Reading a minibinder's interface with a zebrafish CS domain

The target is the CS domain of very-long-chain (3R)-3-hydroxyacyl-CoA dehydratase from Danio rerio.

Target sequence: ALTPHVYWAQRHGEIYLRVEISDAQDLSIGVEENILQFRGQGHGAKGENEYEFSLEFLKPVKPEVKHKSTQRQVNITVRKQEEVWWNRLT

Starting minibinder sequence: GKRLFVVDEDEGYDADAYIYDEEPDSDGYYYLLVNLFDKNDNVVETKIVRARLIEQKNGRAFEGVITLPDGRRIELLIFENASSVLQ

Structure prediction before any mutation:
């Protein structure tokens, strides 16, 4: 599996990730012990491939994960445990 | 223009956004060009959305409302900058 391009943004209580994989299928996305794990099949930076990555969040997050796959990207939303601004994601 | 990072939770439509006018209006609102896409990646609507600037650490972020083709109104969160995480 290959590593996709990933971008992030935040609000006081939420972390948003944009995973640059078009038409992603067979998605497996979850958060356990502050680690987000992602796997999916689609068209990314290195072409049509299986993409995967994991990251450990800088601060505690809740385990509930929302995601939406489109023909352009996969959007992921994760709630922060404490509503504070983060200086970095990991 | 530069495609902004749009966050919306609607399962039936996707959106992208661009700054339409770099100057805010007299009340401080910005105008953004928003395209709505159906599940087949067809543009089903293009609108100018009046959005308010919201607090953000890096770049600008906006909050606006758009009416979907089915009549529902949804909130959009739109970020000018999104930081890279992985290469």
């Amino acid at each position: 599996a290959l590593t996709p391009h990933v971008y992030w943004a935040q609000r006081h209580g939420e972390i948003y990730l944009r995973v640059e994989i078009s038409d992603a299928q067979d998605l497996s996305i979850g958060v356990e012990e502050n680690i987000l794990q992602f796997r999916g099949q689609g068209h990314g930076a290195k072409g049509e491939n299986e993409y995967e990555f994991s990251l450990e969040f800088l601060k505690p997050v809740k385990p509930e994960v929302k995601h939406k796959s489109t023909q352009r990207q996969v959007n992921i939303t994760v709630r922060k445990q404490e509503e504070v601004w983060w200086n970095r994601l990991t | 223009g530069k495609r902004l990072f749009v966050v919306d939770e609607d399962e039936g439509y996707d959106a992208d956004a661009y700054i339409y006018d770099e100057e805010p209006d007299s009340d401080g609102y910005y105008y953004l060009l928003v395209n709505l896409f159906d599940k087949n990646d067809n543009v089903v609507e293009t609108k100018i959305v009046r959005a308010r600037l919201i607090e953000q650490k890096n770049g600008r972020a906006f909050e606006g409302v758009i009416t979907l083709p089915d009549g529902r109104r949804i909130e959009l969160l739109i970020f000018e900058n999104a930081s890279s995480v992985l290469q």

However plausible they seem, the structures and binding effects described here are computed predictions, not measurements.

Q: Each mutant is compared with the template, the best design so far, initially the starting sequence. The edit D8V replaces Asp8 in the binder's first strand, which forms a salt bridge with target Lys68. Can you tell me whether this mutant is predicted to bind less or more avidly?

A: More avidly, and D8V enters the template. Val8 only grazes Lys68, while binder Phe5 gains contact with target Tyr7. Valine, branched at its beta carbon, favors strands, which may matter more here than the salt bridge.

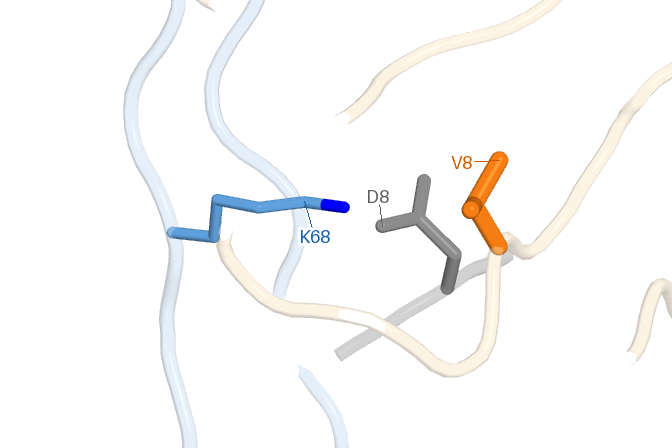
D8V beside target Lys68, with the old side chain gray, the new one orange and the target blue. Here and below, any dashes link polar atoms that lie close in one sampled model; the text follows the consensus of the predictions, so the two can differ.

Q: Binder Asn58 sits in a loop and brushes target Trp85. Is N58P a predicted upgrade?

A: No, more of a sidegrade, so the template stays. Pro58 rests against Trp85, as proline often does with aromatic rings, but the closer contact seems to add little.

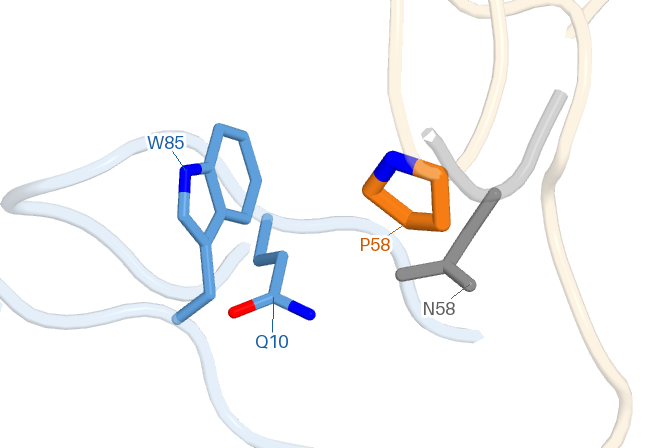
N58P with target Gln10 and Trp85.

Q: Asn40, in another binder loop, makes faint contact with target Gln71. Is predicted binding enhanced by N40Y?

A: No, essentially unaltered, and the edit is left out. Tyrosine engages Gln71 just as faintly, so its ring apparently finds no useful surface to cover.

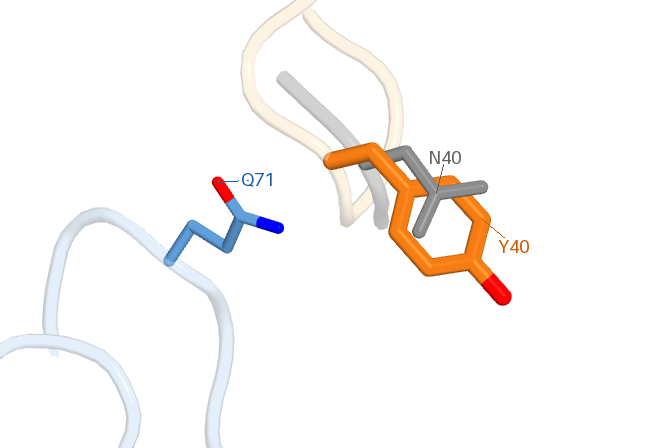
N40Y with target Gln71.

Q: Binder Leu4 skims target Arg18, Phe5 in the first strand lies across target Tyr7, Ala9, Tyr16, Leu17 and Arg18, and Phe37 in the third strand leans on target Arg72. Would L4K, F5E and F37L together be worth keeping?

A: No, predicted binding declines. Lys4 has no lasting target contact, and Leu37 still meets Arg72. Glu5 forms a salt bridge with Arg18 but abandons the rest of the patch. Uncovering that largely nonpolar surface is a plausible cost, though these edits cannot be judged separately.

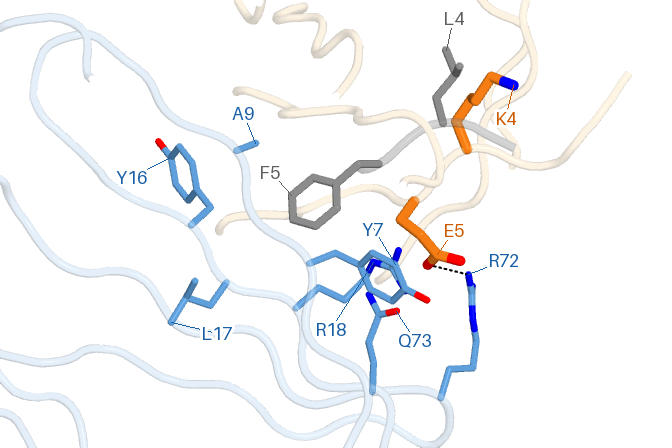
F5E and L4K with target residues including Tyr7, Ala9, Tyr16 and Arg18.

Q: Binder loop residue Asp41 lies against target Gln71 and forms a salt bridge with target Arg72. Would you expect the D41G mutant to bind less or more avidly?

A: Far more avidly, by prediction, and D41G joins the template. Gly41 hardly reaches either residue, but binder Lys39 gains a backbone-to-backbone hydrogen bond with Gln71. Glycine allows backbone angles that other residues resist, so it may let the loop settle against the target.

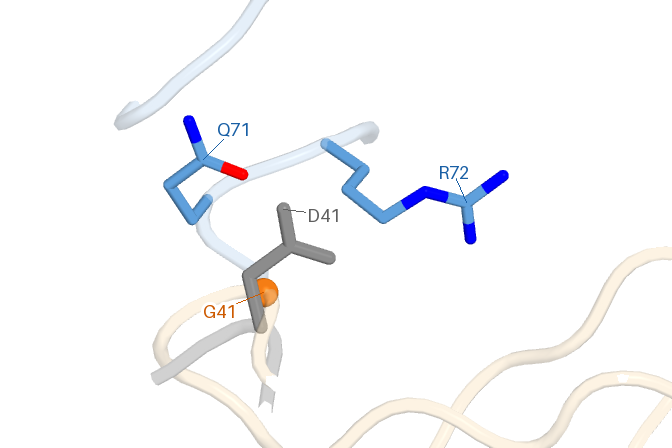
D41G with target Gln71 and Arg72.

Q: Asp14, in the binder's second strand, nestles among target Thr70, Arg72 and Gln73, with a hydrogen bond to the threonine and a salt bridge to the arginine. Is D14L an upgrade?

A: No, a large predicted downgrade. Leu14 keeps only the packing against Thr70, and binder Lys39 loses its backbone bond to target Gln71. This polar site probably needs the carboxylate, whose charge and hydrogen bonding leucine cannot supply.

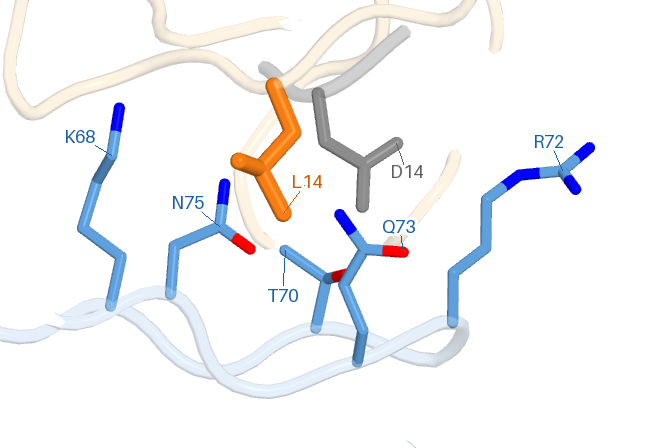
D14L with target Lys68, Thr70, Arg72, Gln73 and Asn75.

Q: Ser84, in the binder's tail, rests on target Tyr7. Does S84R enhance modelled binding?

A: No, it is essentially unaltered, and the template stands. Arg84 keeps the Tyr7 contact and reaches target His5, adding packing and a hydrogen bond. The cost of pinning down a long, flexible side chain may cancel that gain.

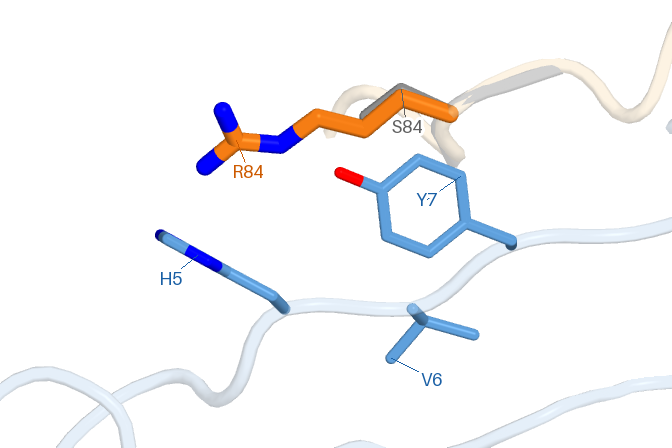
S84R with target His5, Val6 and Tyr7.

Q: In the present template, binder loop residues Asn58 and Gly59 have no persistent target contact, while Ser84 meets target Tyr7. If N58P, G59N and S84R were adopted together, would they be worth keeping?

A: Not especially; predicted binding barely changes, so they are set aside. Pro58 finds target Trp85, Arg84 bonds to target His5, and Asn59 stays unengaged. Binder Glu55 also gains a salt bridge with target Arg11, a reminder that added contacts need not improve a design.

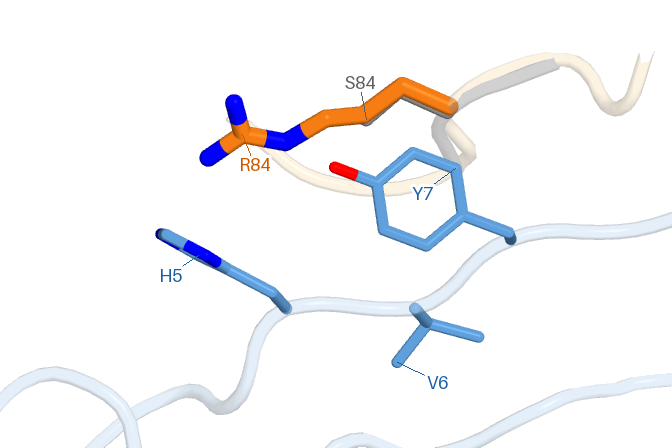
The S84R edit of this combination, with target His5, Val6 and Tyr7.

Q: Binder Val8 now has a backbone hydrogen bond with target Lys68. Is the V8L mutant predicted to bind less or more avidly than the template?

A: Less avidly. The backbone bond survives, and binder Glu9 gains a salt bridge with target Lys66 while coming near the like charge of target Glu14. Valine outranks both aspartate and leucine here, which suggests that its strand-favoring shape counts for more than hydrophobicity alone.

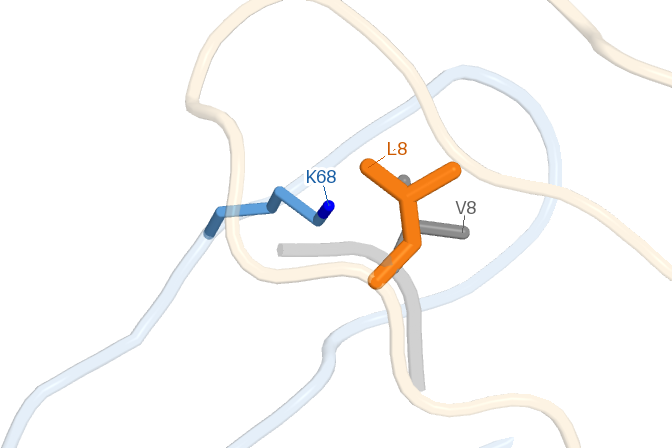
V8L with target Lys68.

Q: Next door in the same strand, binder Val7 sits against target Tyr16. Is V7K an upgrade?

A: No, a predicted downgrade. Lys7 still lies on Tyr16, so the contacts do not explain the drop. Perhaps a charged, mobile side chain suits this aromatic surface less than a compact nonpolar one.

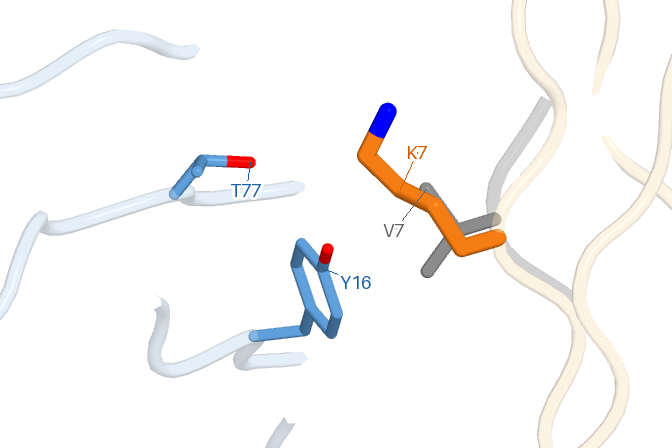
V7K with target Tyr16 and Thr77.

Q: Binder Leu32, in the third strand, and Asn58 both lack stable target contacts, and Ser84 touches target Tyr7. Is predicted binding enhanced by combining L32Y, N58P and S84R?

A: Yes, enhanced, and all three enter the template. Pro58 lies against target Gln10 and Trp85, Arg84 adds its bond to target His5, and binder Glu55 packs and pairs its charge with target Arg11. Tyr32 stays off the target. Since the other two edits look neutral in earlier mutants, Tyr32 may help through the binder's own fold, but no mutant tests it alone.

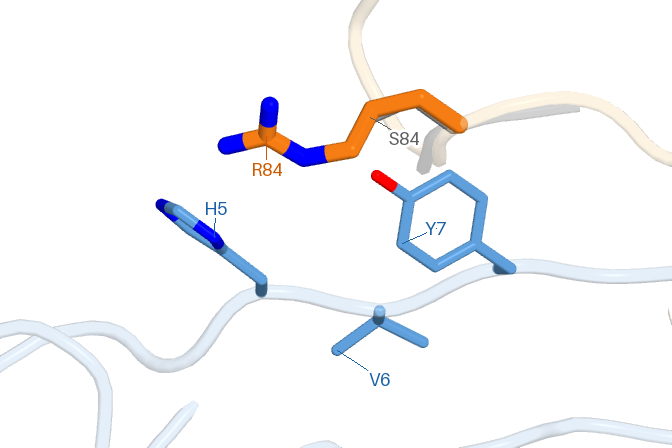
S84R in this mutant, with target His5, Val6 and Tyr7.

Q: Phe79, in the binder's sixth strand, fits against target Ala9, Gln10, Arg11 and Tyr16. Would F79Y be worth keeping?

A: No, predicted binding declines steeply. Tyr79 makes a hydrogen bond to the Gln10 backbone and still meets Ala9, but loses Arg11 and Tyr16. Accommodating the hydroxyl probably shifts the ring out of a snug seat.

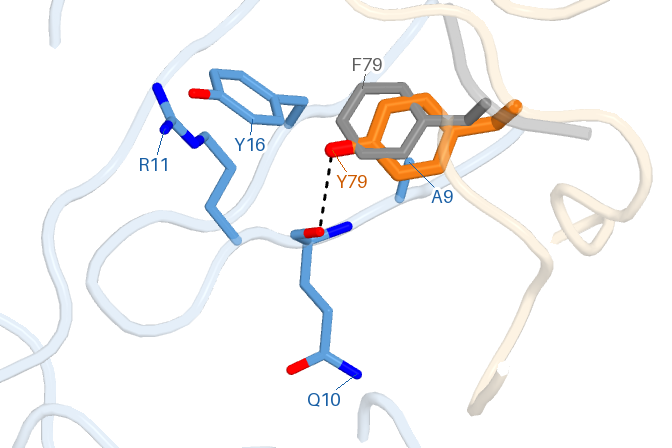
F79Y with target Ala9, Gln10, Arg11 and Tyr16.

Q: Binder loop residue Arg3 pairs with target Glu20, close to the like charges of target Arg18 and Arg72. Binder Asp14 engages target Thr70, Arg72 and Gln73, and Pro58 meets target Gln10 and Trp85. With R3N, D14Q and P58Y, should we expect less or more avid binding?

A: Far less avid, the prediction says. Asn3 lets go of the target, while Tyr58 meets Trp85 and hydrogen bonds to target Asn87. Gln14 bonds to target Thr70, Asn75 and the Gln73 backbone, but has no salt bridge. The lost charge would fit the D14L result, although the other edits may share responsibility.

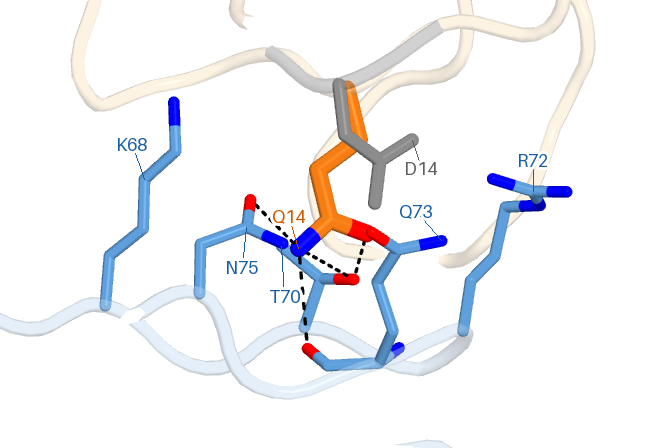
D14Q with target Lys68, Thr70, Arg72, Gln73 and Asn75.

Q: The ring of binder Phe37 lies against target Arg72. Is F37S an upgrade?

A: No, a computed downgrade. Serine scarcely reaches Arg72, and binder Asp14 also stops packing against it. An aromatic face is a good partner for arginine's flat, charged end, and the small serine probably leaves it unsupported.

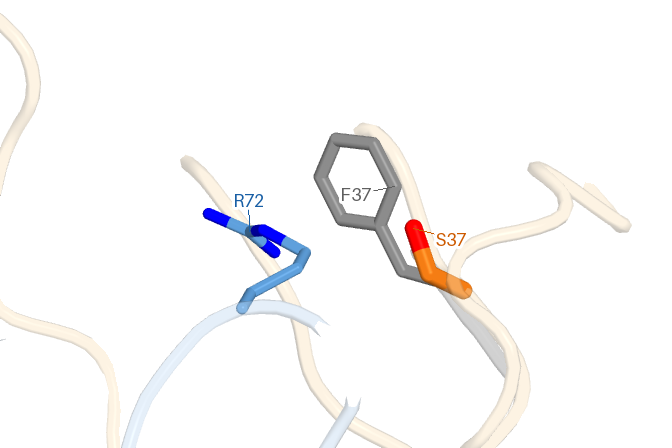
F37S with target Arg72.

Q: Binder Asn40 still only skims target Gln71. Is modelled binding enhanced by N40F?

A: No, essentially unaltered, so asparagine stays. Like tyrosine, phenylalanine makes only glancing contact, suggesting a peripheral position. Binder Asp14 loses its packing against target Arg72 here too, so that loss alone seems to cost little.

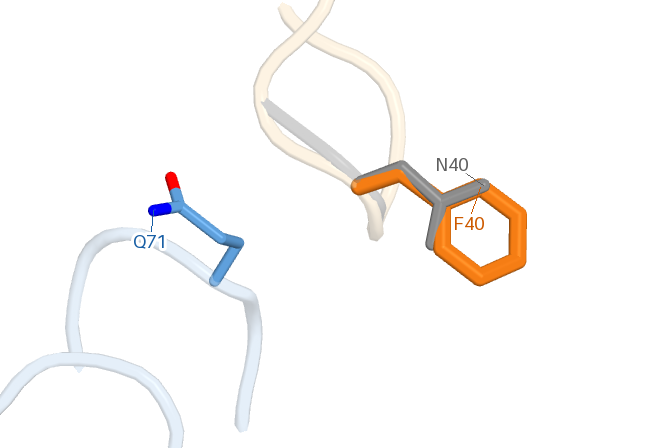
N40F with target Gln71.

Q: F37I puts a branched, nonpolar side chain where the binder's Phe37 meets target Arg72. If adopted, would it be worth keeping?

A: No, predicted binding falls sharply. Ile37 still touches Arg72, though binder Asp14 and Glu55 lose their packing against target Arg72 and Arg11, respectively. The site seems to prefer an aromatic ring to mere nonpolar bulk. The contacts do not clearly explain why isoleucine fares worse than serine.

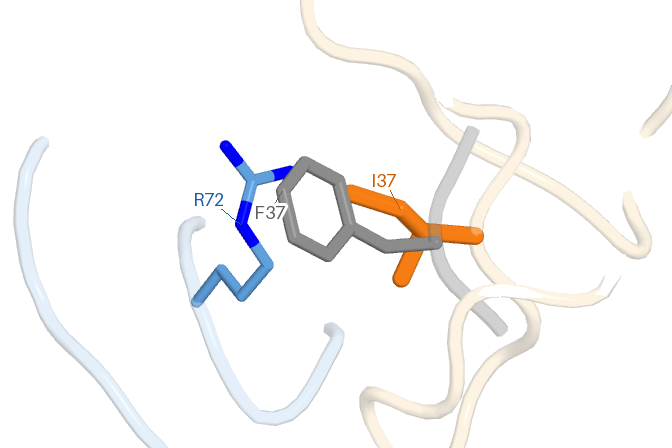
F37I with target Arg72.

Q: Binder Leu4 brushes target Arg18, Leu77 in the sixth strand covers target Arg11 and Tyr16, and Arg84 engages target His5 and Tyr7. Can you tell me whether a mutant with L4F, L77V and R84P is predicted to bind less or more avidly?

A: Far less avidly. Phe4 remains marginal, Val77 loses Tyr16 and hardly reaches Arg11, and Pro84 keeps only Tyr7. New contacts from binder Leu86 to target Thr3 and Val6 do not make up the difference. Shortening residue 77 may leave a gap, and proline may constrain the tail, but neither effect is isolated.

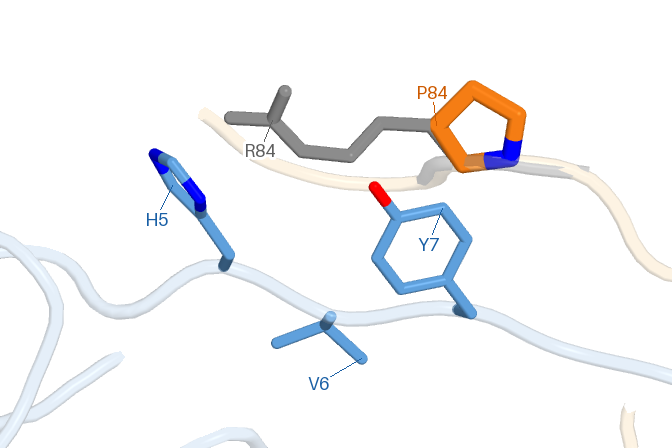
R84P with target His5, Val6 and Tyr7.

Q: Ser83, in the binder's tail, shares a backbone-to-backbone hydrogen bond with target Trp8. Is S83G an upgrade?

A: No, more of a predicted sidegrade, and serine stays. Glycine makes the same bond, so the main chain seems to do the work here.

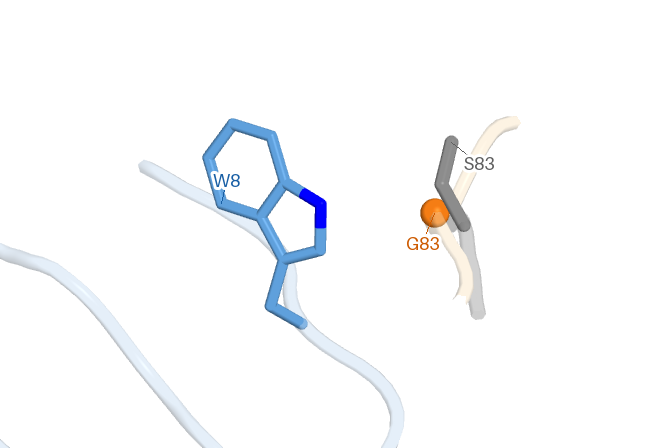
S83G with target Trp8.

Q: Binder Val7 rests on target Tyr16, Phe37 on target Arg72, and Arg84 on target His5 and Tyr7. Is predicted binding enhanced by V7T, F37Q and R84T together?

A: No, greatly diminished. Thr7 keeps Tyr16, and Thr84 keeps Tyr7 but loses His5. Gln37 hydrogen bonds to Arg72, while binder Asp14 loses its salt bridge to that arginine. Disruption around Arg72 would fit the other edits at position 37, though it cannot be separated from the effects of the threonines.

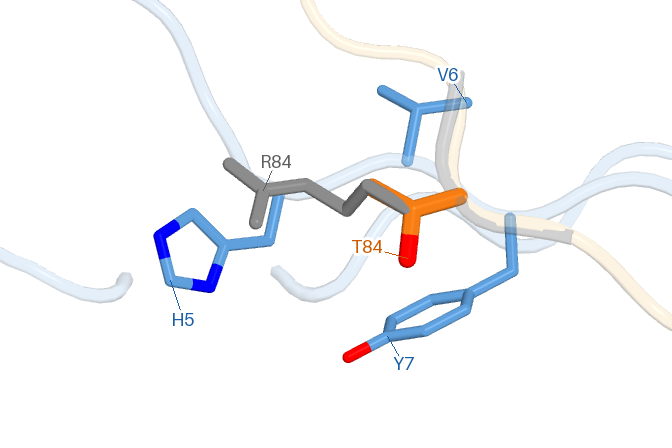
R84T with target His5, Val6 and Tyr7.

The best design overall is the template carrying D8V, L32Y, D41G, N58P and S84R. It ranks far above the start in predicted binding, and its interface is modelled with confidence.

Final sequence: GKRLFVVVEDEGYDADAYIYDEEPDSDGYYYYLVNLFDKNGNVVETKIVRARLIEQKPGRAFEGVITLPDGRRIELLIFENASRVLQ

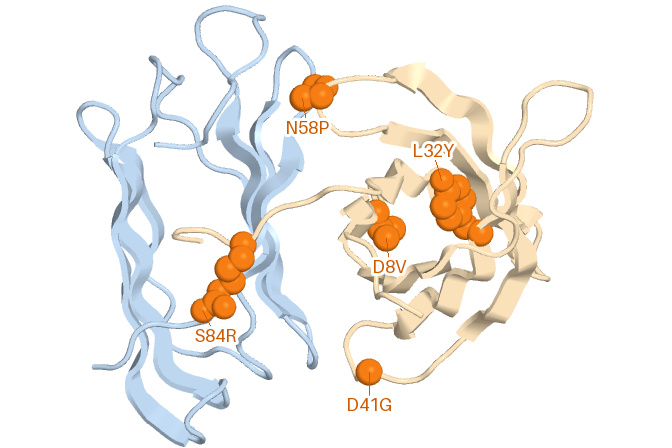
The final complex, with the target pale blue, the binder pale orange and side chains that differ from the start as orange spheres.

What, then, does this target want? On the surface around target Ala9, Arg11 and Tyr16, the predictions favor well-fitted nonpolar side chains: binder Phe5, Val7, Leu77 and Phe79. Single edits argue against lysine at 7 and especially an added hydroxyl at 79, while the case for Phe5 and Leu77 rests on contacts and combined edits. Around target Thr70 and Arg72, they favor the carboxylate of binder Asp14 and the aromatic ring of Phe37; every mutant replacing either ranks lower.

The predictions also favor valine at binder position 8 and glycine at 41, probably for the backbone shapes they support near target Lys68 and Gln71. The binder's tail attaches through backbone bonds from positions 83 and 85 to target Trp8 and Val6. Binder Tyr32, Pro58 and Arg84 are favored as a group, whereas aromatic rings at 40 bring nothing. Above all, the predictions favor preserving the aromatic packing and the Asp14 salt bridge over trading them for extra hydrogen bonds.